The target is ribose 5-phosphate isomerase B from Bacteria candidate phyla.

Target sequence: MIYLGADHRGYNLKEEIKKFLTENGQSFEDMGNFKYDQNDDYTDFAKLVAEKVSQNPESDKGILICGSGVGVDIAANKFRGVRSALADDIETAKQSREHDDTNVLSLPSDEVDFALAQKIVSVWLSTPFSNGEKYKRRIDKME

Starting minibinder sequence: QQRQLERLRERARAYANDPEMQRMMAELEAMRQNDPETFRRQGAGDPEERERFFMYLDLKWLARQ

The predicted pose of the binder on its target:
């Protein structure tokens, strides 16, 4: 399952990503926000997504969006088993999967438009973890 | 973002007049319809497969605008 979350700054990008996932036959659950509210807090939505991913960190994934991406990335990484990557380019997203087995992708709506976001999301979702021993060792030290 | 859309439109027009590109886009569209799991894995493919996949995504996005 893919869980989505965004604050007001990421709302529009999240809605475009939902359309993209639907068009490509990807199942997802939107954890909010559900409307533009400039007073909302990114932490509320990051926690909802990270809680879900934390329950099944080997199989479930999250996509979080705020303005800079930094806040949702920090919030998500406080949850056990969550490995969030903040990515504003395709290669960072790909490497985060291959090397760090990331299960949450944090996107900065201030830096990434939808044309780039659909490429980042596509590559991130489709890139397998490399299963290299050095990467497994490094991940085990984080846990 | 409007300037990025204009640059994308210029690229799309150049590729739309390329018969090989037209064939590749039709193949990706058929794959999306008939074998969506393979289609979704195109982003993890080699650099040439990934480049074609990205162009397909860009063209589909433009068509919705």

However plausible, the structures and binding effects described here are computed predictions, not measurements.

## Variant 1: W61Y

W61Y leaves predicted binding essentially unchanged, so the starting design remains the running best. Trp61, in the binder's fourth helix, rests against target Phe114. Tyrosine keeps that contact and also reaches target Ala115, suggesting that a smaller aromatic ring can cover this patch about equally well.

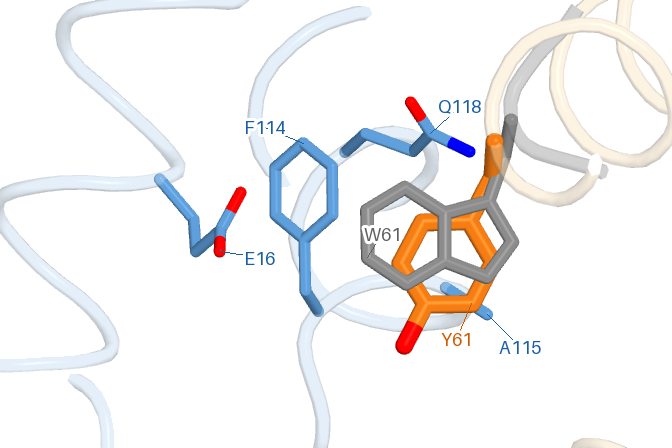
W61Y beside target Phe114 and Ala115, with the old side chain gray, the new one orange and target residues blue. In every panel, a dashed line is a polar contact in that particular model; the description keeps to bonds found in a majority of the models.

## Variant 2: R32K/W61K

The predicted effect of R32K/W61K is strongly negative. In the running best, Arg32 in helix 2 hydrogen-bonds to the backbone of target Glu23, while Trp61 covers target Phe114. The variant cannot be placed reliably on the target. Lysine has neither arginine's reach nor tryptophan's flat ring, so either change could be responsible.

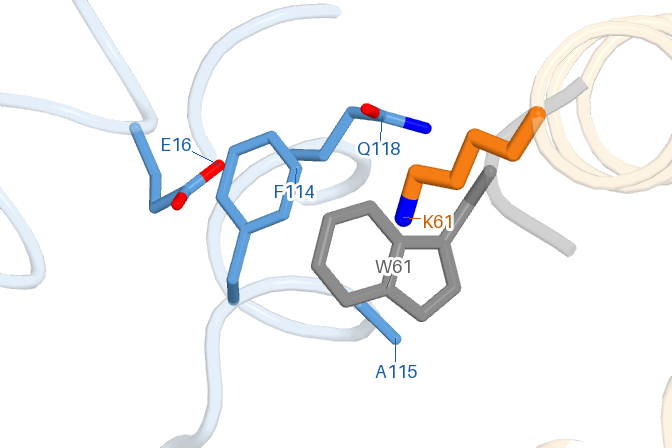
W61K with target Glu16, Phe114, Ala115 and Gln118.

## Variant 3: F54A

F54A ranks far worse than the running best. From helix 4, Phe54 lies against target Ile90, Lys119 and Val123, and with alanine no dependable complex emerges. A methyl group probably cannot fill the space among these aliphatic side chains, which points to the ring as a hydrophobic anchor.

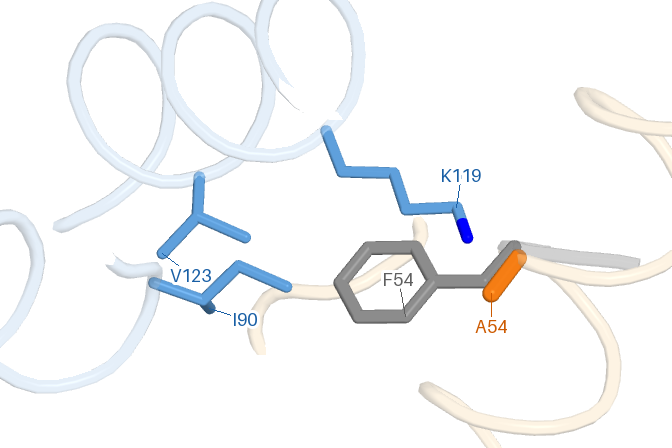
F54A overlaid on the earlier pose, with target Ile90, Lys119 and Val123.

## Variant 4: F39Q

With F39Q, predicted binding is greatly reduced. Phe39 in helix 3 only grazes target Asn24, yet the binder's placement becomes uncertain without it. So slight a contact does not explain the loss; the ring may instead help hold the binder's own helices together.

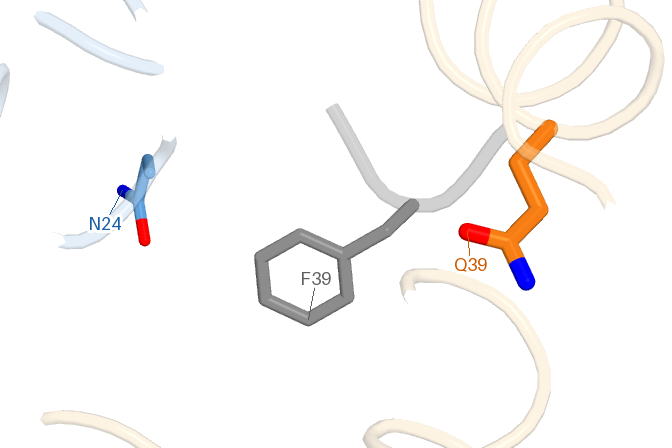
F39Q superimposed on the earlier pose, beside target Asn24.

## Variant 5: Q4E/F54M/L57M

Q4E/F54M/L57M comes out far behind in the prediction. Gln4 in helix 1 hardly meets target Asp113, but the helix 4 positions are central: Phe54 fills its hydrophobic patch, and Leu57 contacts target Phe20 and Gln118. No trustworthy arrangement is found for the variant. Flexible methionines may fit these sites less snugly, though the three effects cannot be separated.

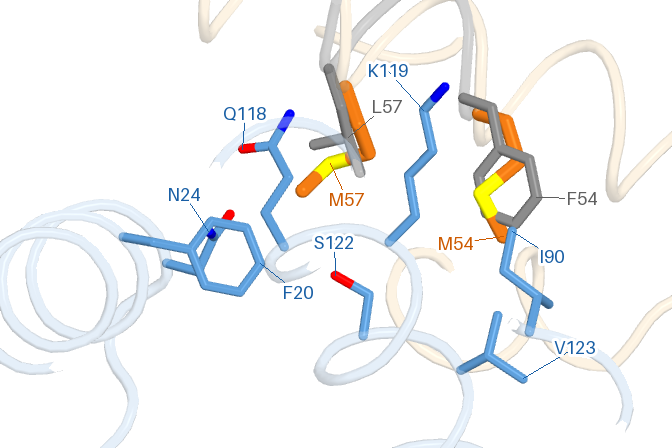
F54M and L57M among target Phe20, Ile90, Gln118, Lys119 and Val123.

## Variant 6: Q4N/F39T/W61I

The combination Q4N/F39T/W61I ranks much worse. It shortens the peripheral Gln4 and removes the binder's rings near target Asn24 and Phe114, leaving the binding mode unresolved. Threonine and isoleucine are both branched near the backbone and offer no flat face, so lost aromatic packing is a plausible cause.

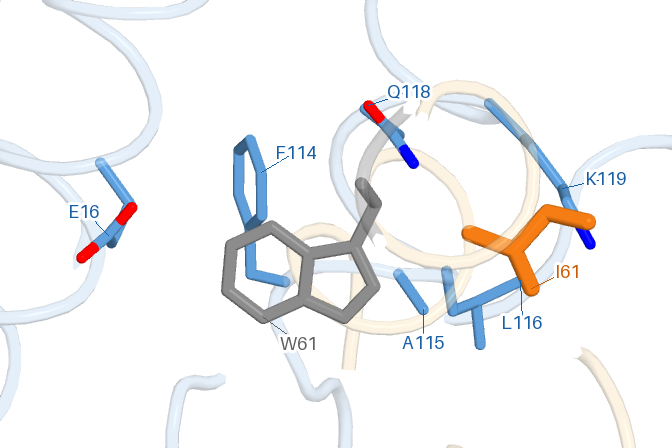
W61I laid over the earlier pose, near target Phe114, Ala115 and Gln118.

## Variant 7: R40N/E49Q

Predicted binding is improved by R40N/E49Q, which becomes the running best. In helix 3, Asn40 keeps arginine's hydrogen bond to the backbone of target Asn24 and its packing against target Gln26, but loses the hydrogen bond to Gln26. Position 49 in helix 4 has no lasting target contact before or after.

Meanwhile, binder Arg32 trades its bond to the backbone of target Glu23 for a salt bridge with that residue and a hydrogen bond to Asn24. This rearrangement may help, but neither change can be credited alone.

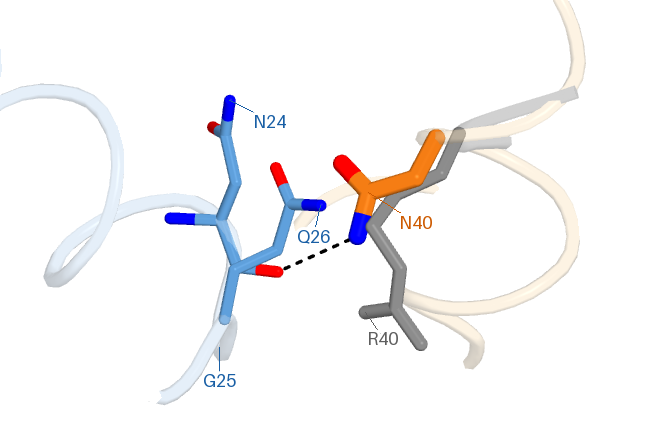
R40N beside target Asn24, Gly25 and Gln26.

## Variant 8: D58N

D58N has a large negative predicted effect. Asp58 in helix 4 forms a salt bridge with target Lys119, and the asparagine variant has no well-defined position on the target. Because the two side chains are almost the same size, the negative charge is probably what matters.

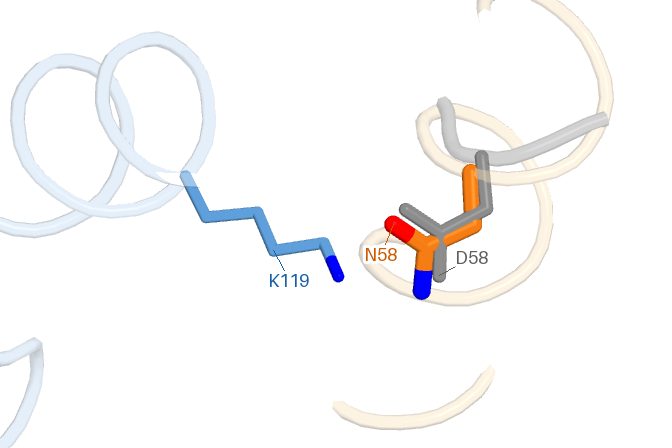
D58N overlaid on the earlier pose, next to target Lys119.

## Variant 9: K60R

K60R comes out ahead in the prediction and joins R40N/E49Q in the running best. Lys60 in helix 4 has no consistent partner on the target, whereas arginine forms a salt bridge with target Glu23 and a hydrogen bond to target Asn24. Binder Arg32 gives up those same interactions and returns to the Glu23 backbone. With charge conserved, the gain likely reflects arginine's longer reach and its ability to donate hydrogen bonds in several directions.

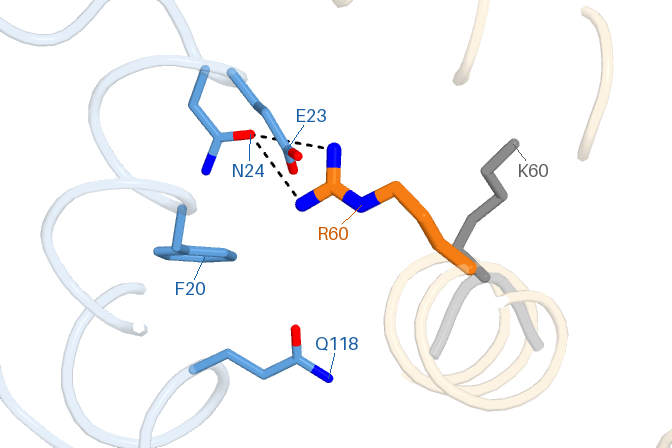
K60R with target Phe20, Glu23, Asn24 and Gln118.

## Variant 10: G43I/W61I

Predicted binding is sharply reduced for G43I/W61I. In the running best, Gly43 in helix 3 skims target Val123 and Ser126, and Trp61 covers target Phe114 and Ala115. The variant yields no reliable complex. Isoleucine could crowd the first site, cover the second poorly, or both.

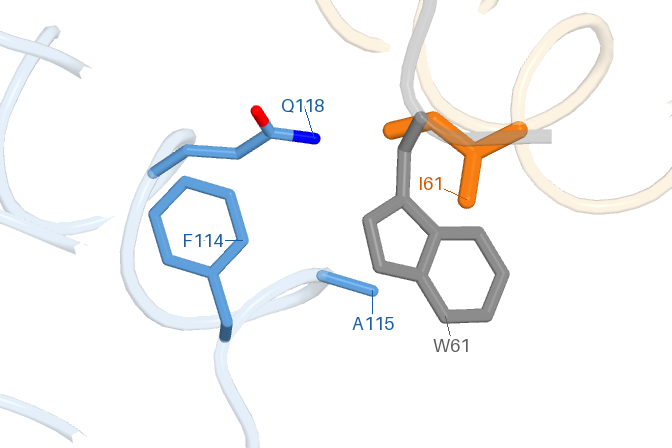
W61I superimposed on the earlier pose, with target Phe114, Ala115 and Gln118.

## Variant 11: F53Q/F54H

F53Q/F54H ranks far worse. These neighboring phenylalanines in helix 4 press against the target, Phe53 at Ser122 and Phe54 at Ile90, Lys119 and Val123. With polar replacements, the binder's position is uncertain. Burying glutamine and histidine without suitable hydrogen-bond partners is costly, which may explain the result.

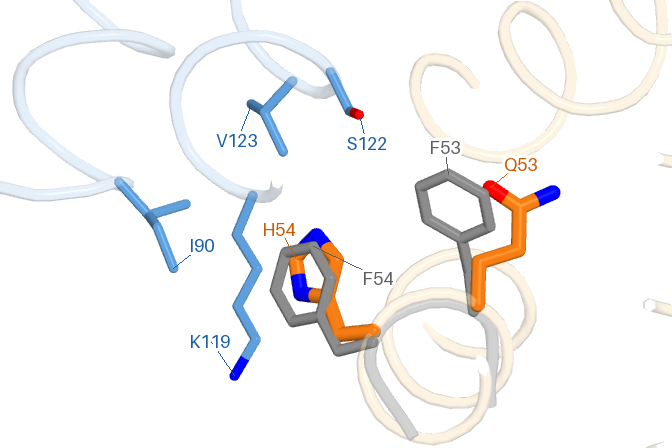
F53Q and F54H laid over the earlier pose, with target Ile90, Lys119, Ser122 and Val123.

## Variant 12: F39K

F39K falls far behind in the prediction. Binder Phe39 now rests against target Asn24, and the lysine variant cannot be positioned with confidence. As with glutamine, a flexible side chain with a polar tip seems unable to replace the ring's packing, whether against the target or within the binder.

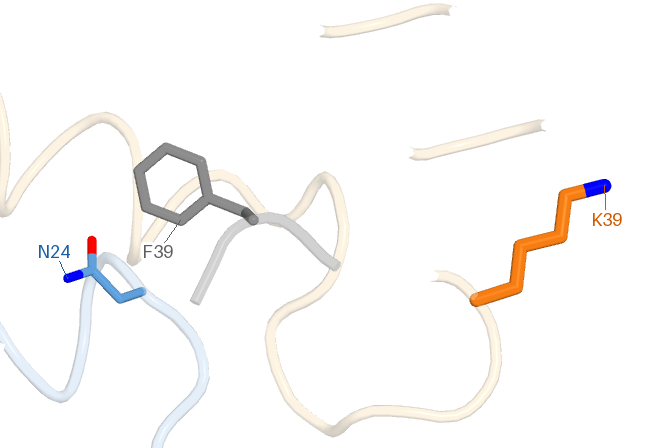
F39K overlaid on the earlier pose, near target Asn24.

## Variant 13: M21L/G43A

With M21L/G43A, predicted binding is about unchanged, and the pair is not carried forward. Position 21 in helix 2 makes no sustained target contact with either side chain. Ala43 turns glycine's glancing approach into packing against target Ser122 and Val123. However, binder Arg11 now sits near target Lys119, and repulsion between these positive charges may offset any benefit.

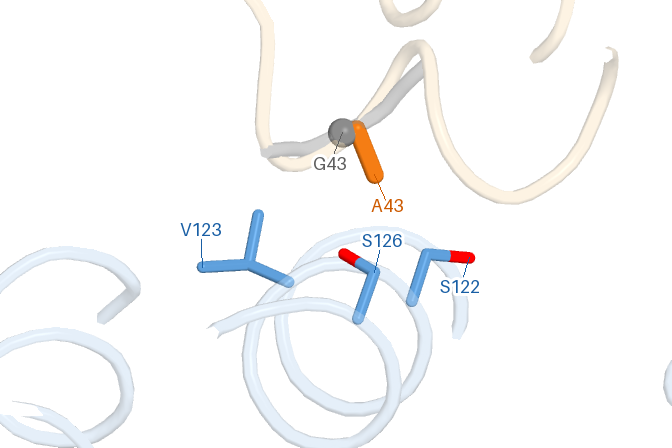
G43A with target Ser122, Val123 and Ser126.

## Variant 14: N40R/F54Y/R60A

For N40R/F54Y/R60A, the predicted effect is strongly negative. Arg40 hydrogen-bonds to target Gln26 and the backbones of Asn24 and Gly25, and Tyr54 keeps phenylalanine's partners. Ala60 loses the links to target Glu23 and Asn24, although binder Arg32 picks up a salt bridge to Glu23. Losing Arg60, placing a hydroxyl in a hydrophobic patch, or both may outweigh the added contacts at position 40.

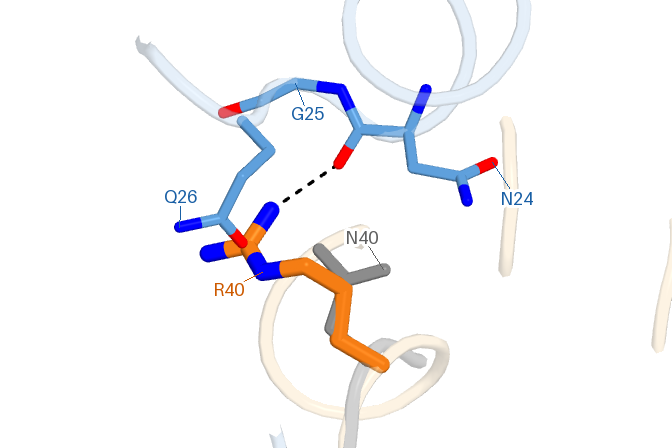
N40R beside target Asn24, Gly25 and Gln26.

## Variant 15: L57F

Predicted binding is greatly reduced by L57F. Binder Leu57 fits against target Phe20 and Gln118, and its backbone hydrogen-bonds to Gln118. With phenylalanine, no convincing bound arrangement appears. Both residues are hydrophobic, so the likely problem is shape: a larger, rigid ring may not fit here.

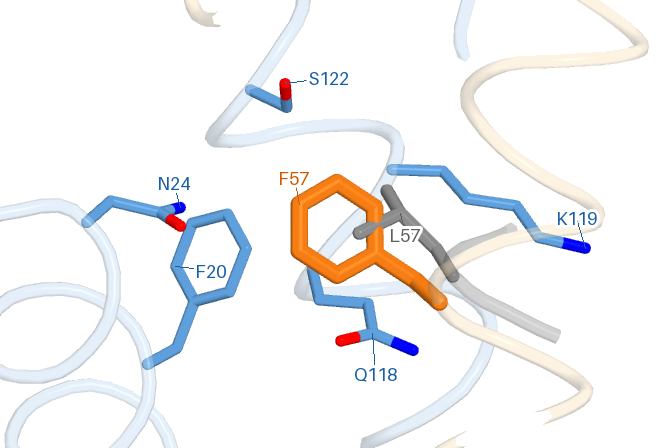
L57F among target Phe20, Gln118, Lys119 and Ser122.

## Variant 16: E27D/N40R/G43A

E27D/N40R/G43A ranks better and becomes the running best. Position 27 in helix 2 has no persistent target contact in either form. Arg40 keeps asparagine's interactions, adding packing against target Asn24 and hydrogen bonds to target Gln26 and the Gly25 backbone. Ala43 settles against target Ser122 and Val123.

Closer contact along helix 3 is a reasonable explanation, but no change is isolated. N40R and G43A each appear earlier in variants that gain nothing, and R40N appears in one that does, so the accompanying changes seem to matter.

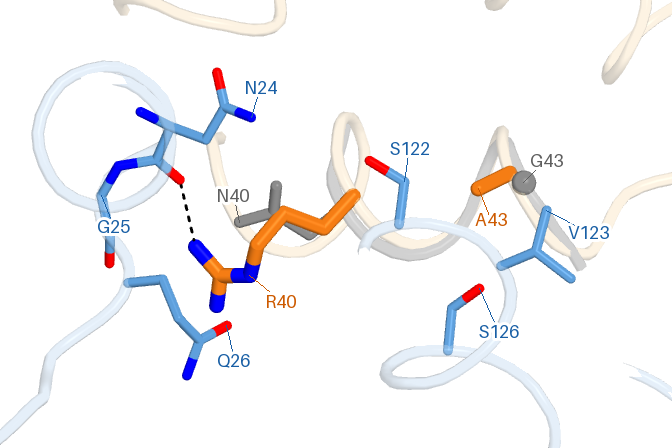
N40R and G43A with target Asn24, Gly25, Gln26, Ser122 and Val123.

## Variant 17: A44L/F54Y

The prediction puts A44L/F54Y far behind. In helix 3, Leu44 touches target Ser126 and Thr127 but loses the hydrogen bond from alanine's backbone to Ser126. Tyr54 lacks phenylalanine's contact with target Val123. Among other shifts, binder Arg40 loses its bond to target Gly25 while gaining one to Ser126, and binder Arg11 approaches the like-charged target Lys119. The added bulk may displace the binder; F54Y, shared with variant 14, is a suspect but is never tested alone.

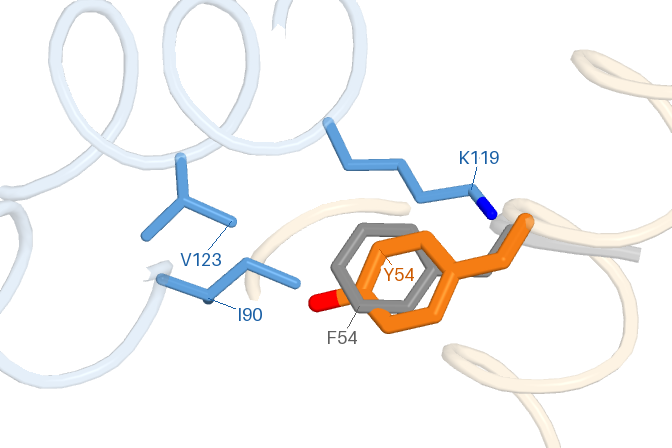
F54Y with target Ile90, Lys119 and Val123.

## Variant 18: L57M

L57M ranks much worse than the running best. Like leucine in that design, Met57 lies against target Phe20, Gln118 and Lys119 and hydrogen-bonds to Gln118 through its backbone. The contacts therefore do not explain the drop. Leucine's branched shape may fit better, or methionine may pay more to give up its flexibility.

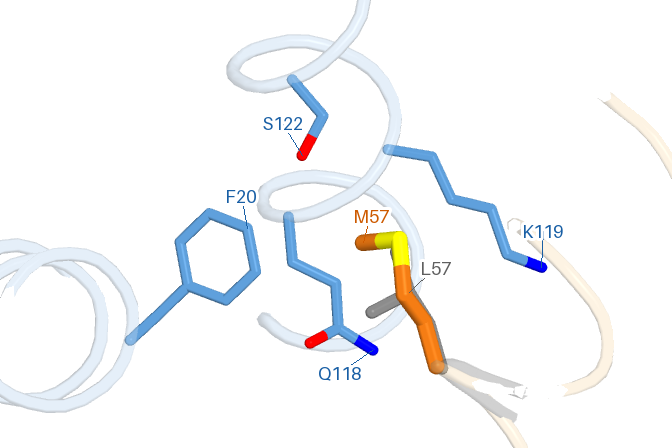
L57M among target Phe20, Gln118, Lys119 and Ser122.

## Variant 19: F39L/R40E/A44I

The predicted effect of F39L/R40E/A44I is negative. Along helix 3, Leu39 only brushes target Asn24, where phenylalanine packs. Glu40 hydrogen-bonds to target Gln26 and, through its backbone, to Ser126, but loses arginine's packing and its bonds to the Asn24 and Gly25 backbones. This is chemically expected, since a carboxylate cannot donate hydrogen bonds to carbonyls. Ile44 reaches target Thr127 but gives up alanine's backbone bond to Ser126. Any of these losses could contribute.

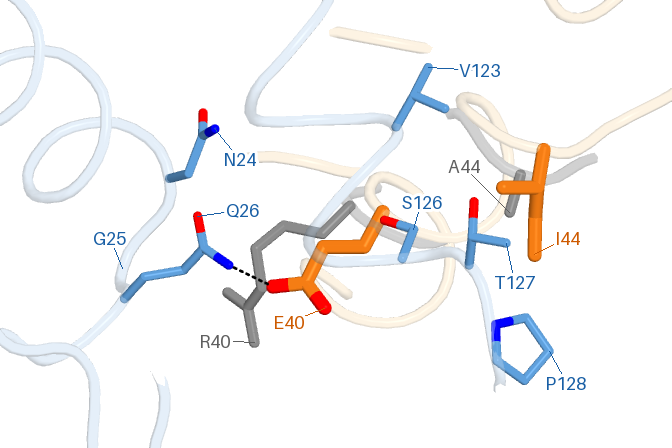
R40E and A44I with target Asn24, Gly25, Gln26, Ser126 and Thr127.

## What the target wants from a binder

The overall best is variant 16, which carries E27D/G43A/E49Q/K60R relative to the starting design. It ranks far better than the start, and its interface is predicted with confidence.

Final sequence: QQRQLERLRERARAYANDPEMQRMMADLEAMRQNDPETFRRQAAGDPEQRERFFMYLDLRWLARQ

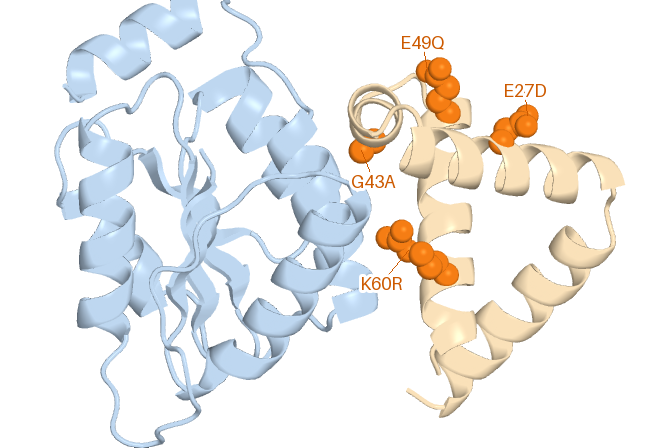
The whole final complex, with the target pale blue, the binder pale orange and side chains that differ from the start as orange spheres.

The predictions favor a closely fitted hydrophobic face on binder helix 4. It places Phe54 against target Ile90, Lys119 and Val123, Leu57 against target Phe20, Gln118 and Lys119, and Phe53 against target Ser122. An aromatic residue at position 61, tryptophan or tyrosine, covers target Phe114 and Ala115.

Around that face, they favor complementary charges: binder Asp58 for target Lys119, and binder Arg60 for target Glu23. Binder Arg50 and Arg64 also form salt bridges, to target Glu91 and Glu23 respectively, but are never varied. On helix 3, the favored design keeps Phe39, a hydrogen-bond donor at position 40 facing target Asn24 to Gln26, and small residues at 43 and 44, although the evidence for the last three positions comes only from combined changes.

The predictions argue against shrinking Phe54, making position 39 polar, neutralizing Asp58, or exchanging Leu57 even for methionine or phenylalanine. Less directly, they also disfavor polar groups at 53 and 54, bulky residues at 43 and 44, and loss of the ring at 61.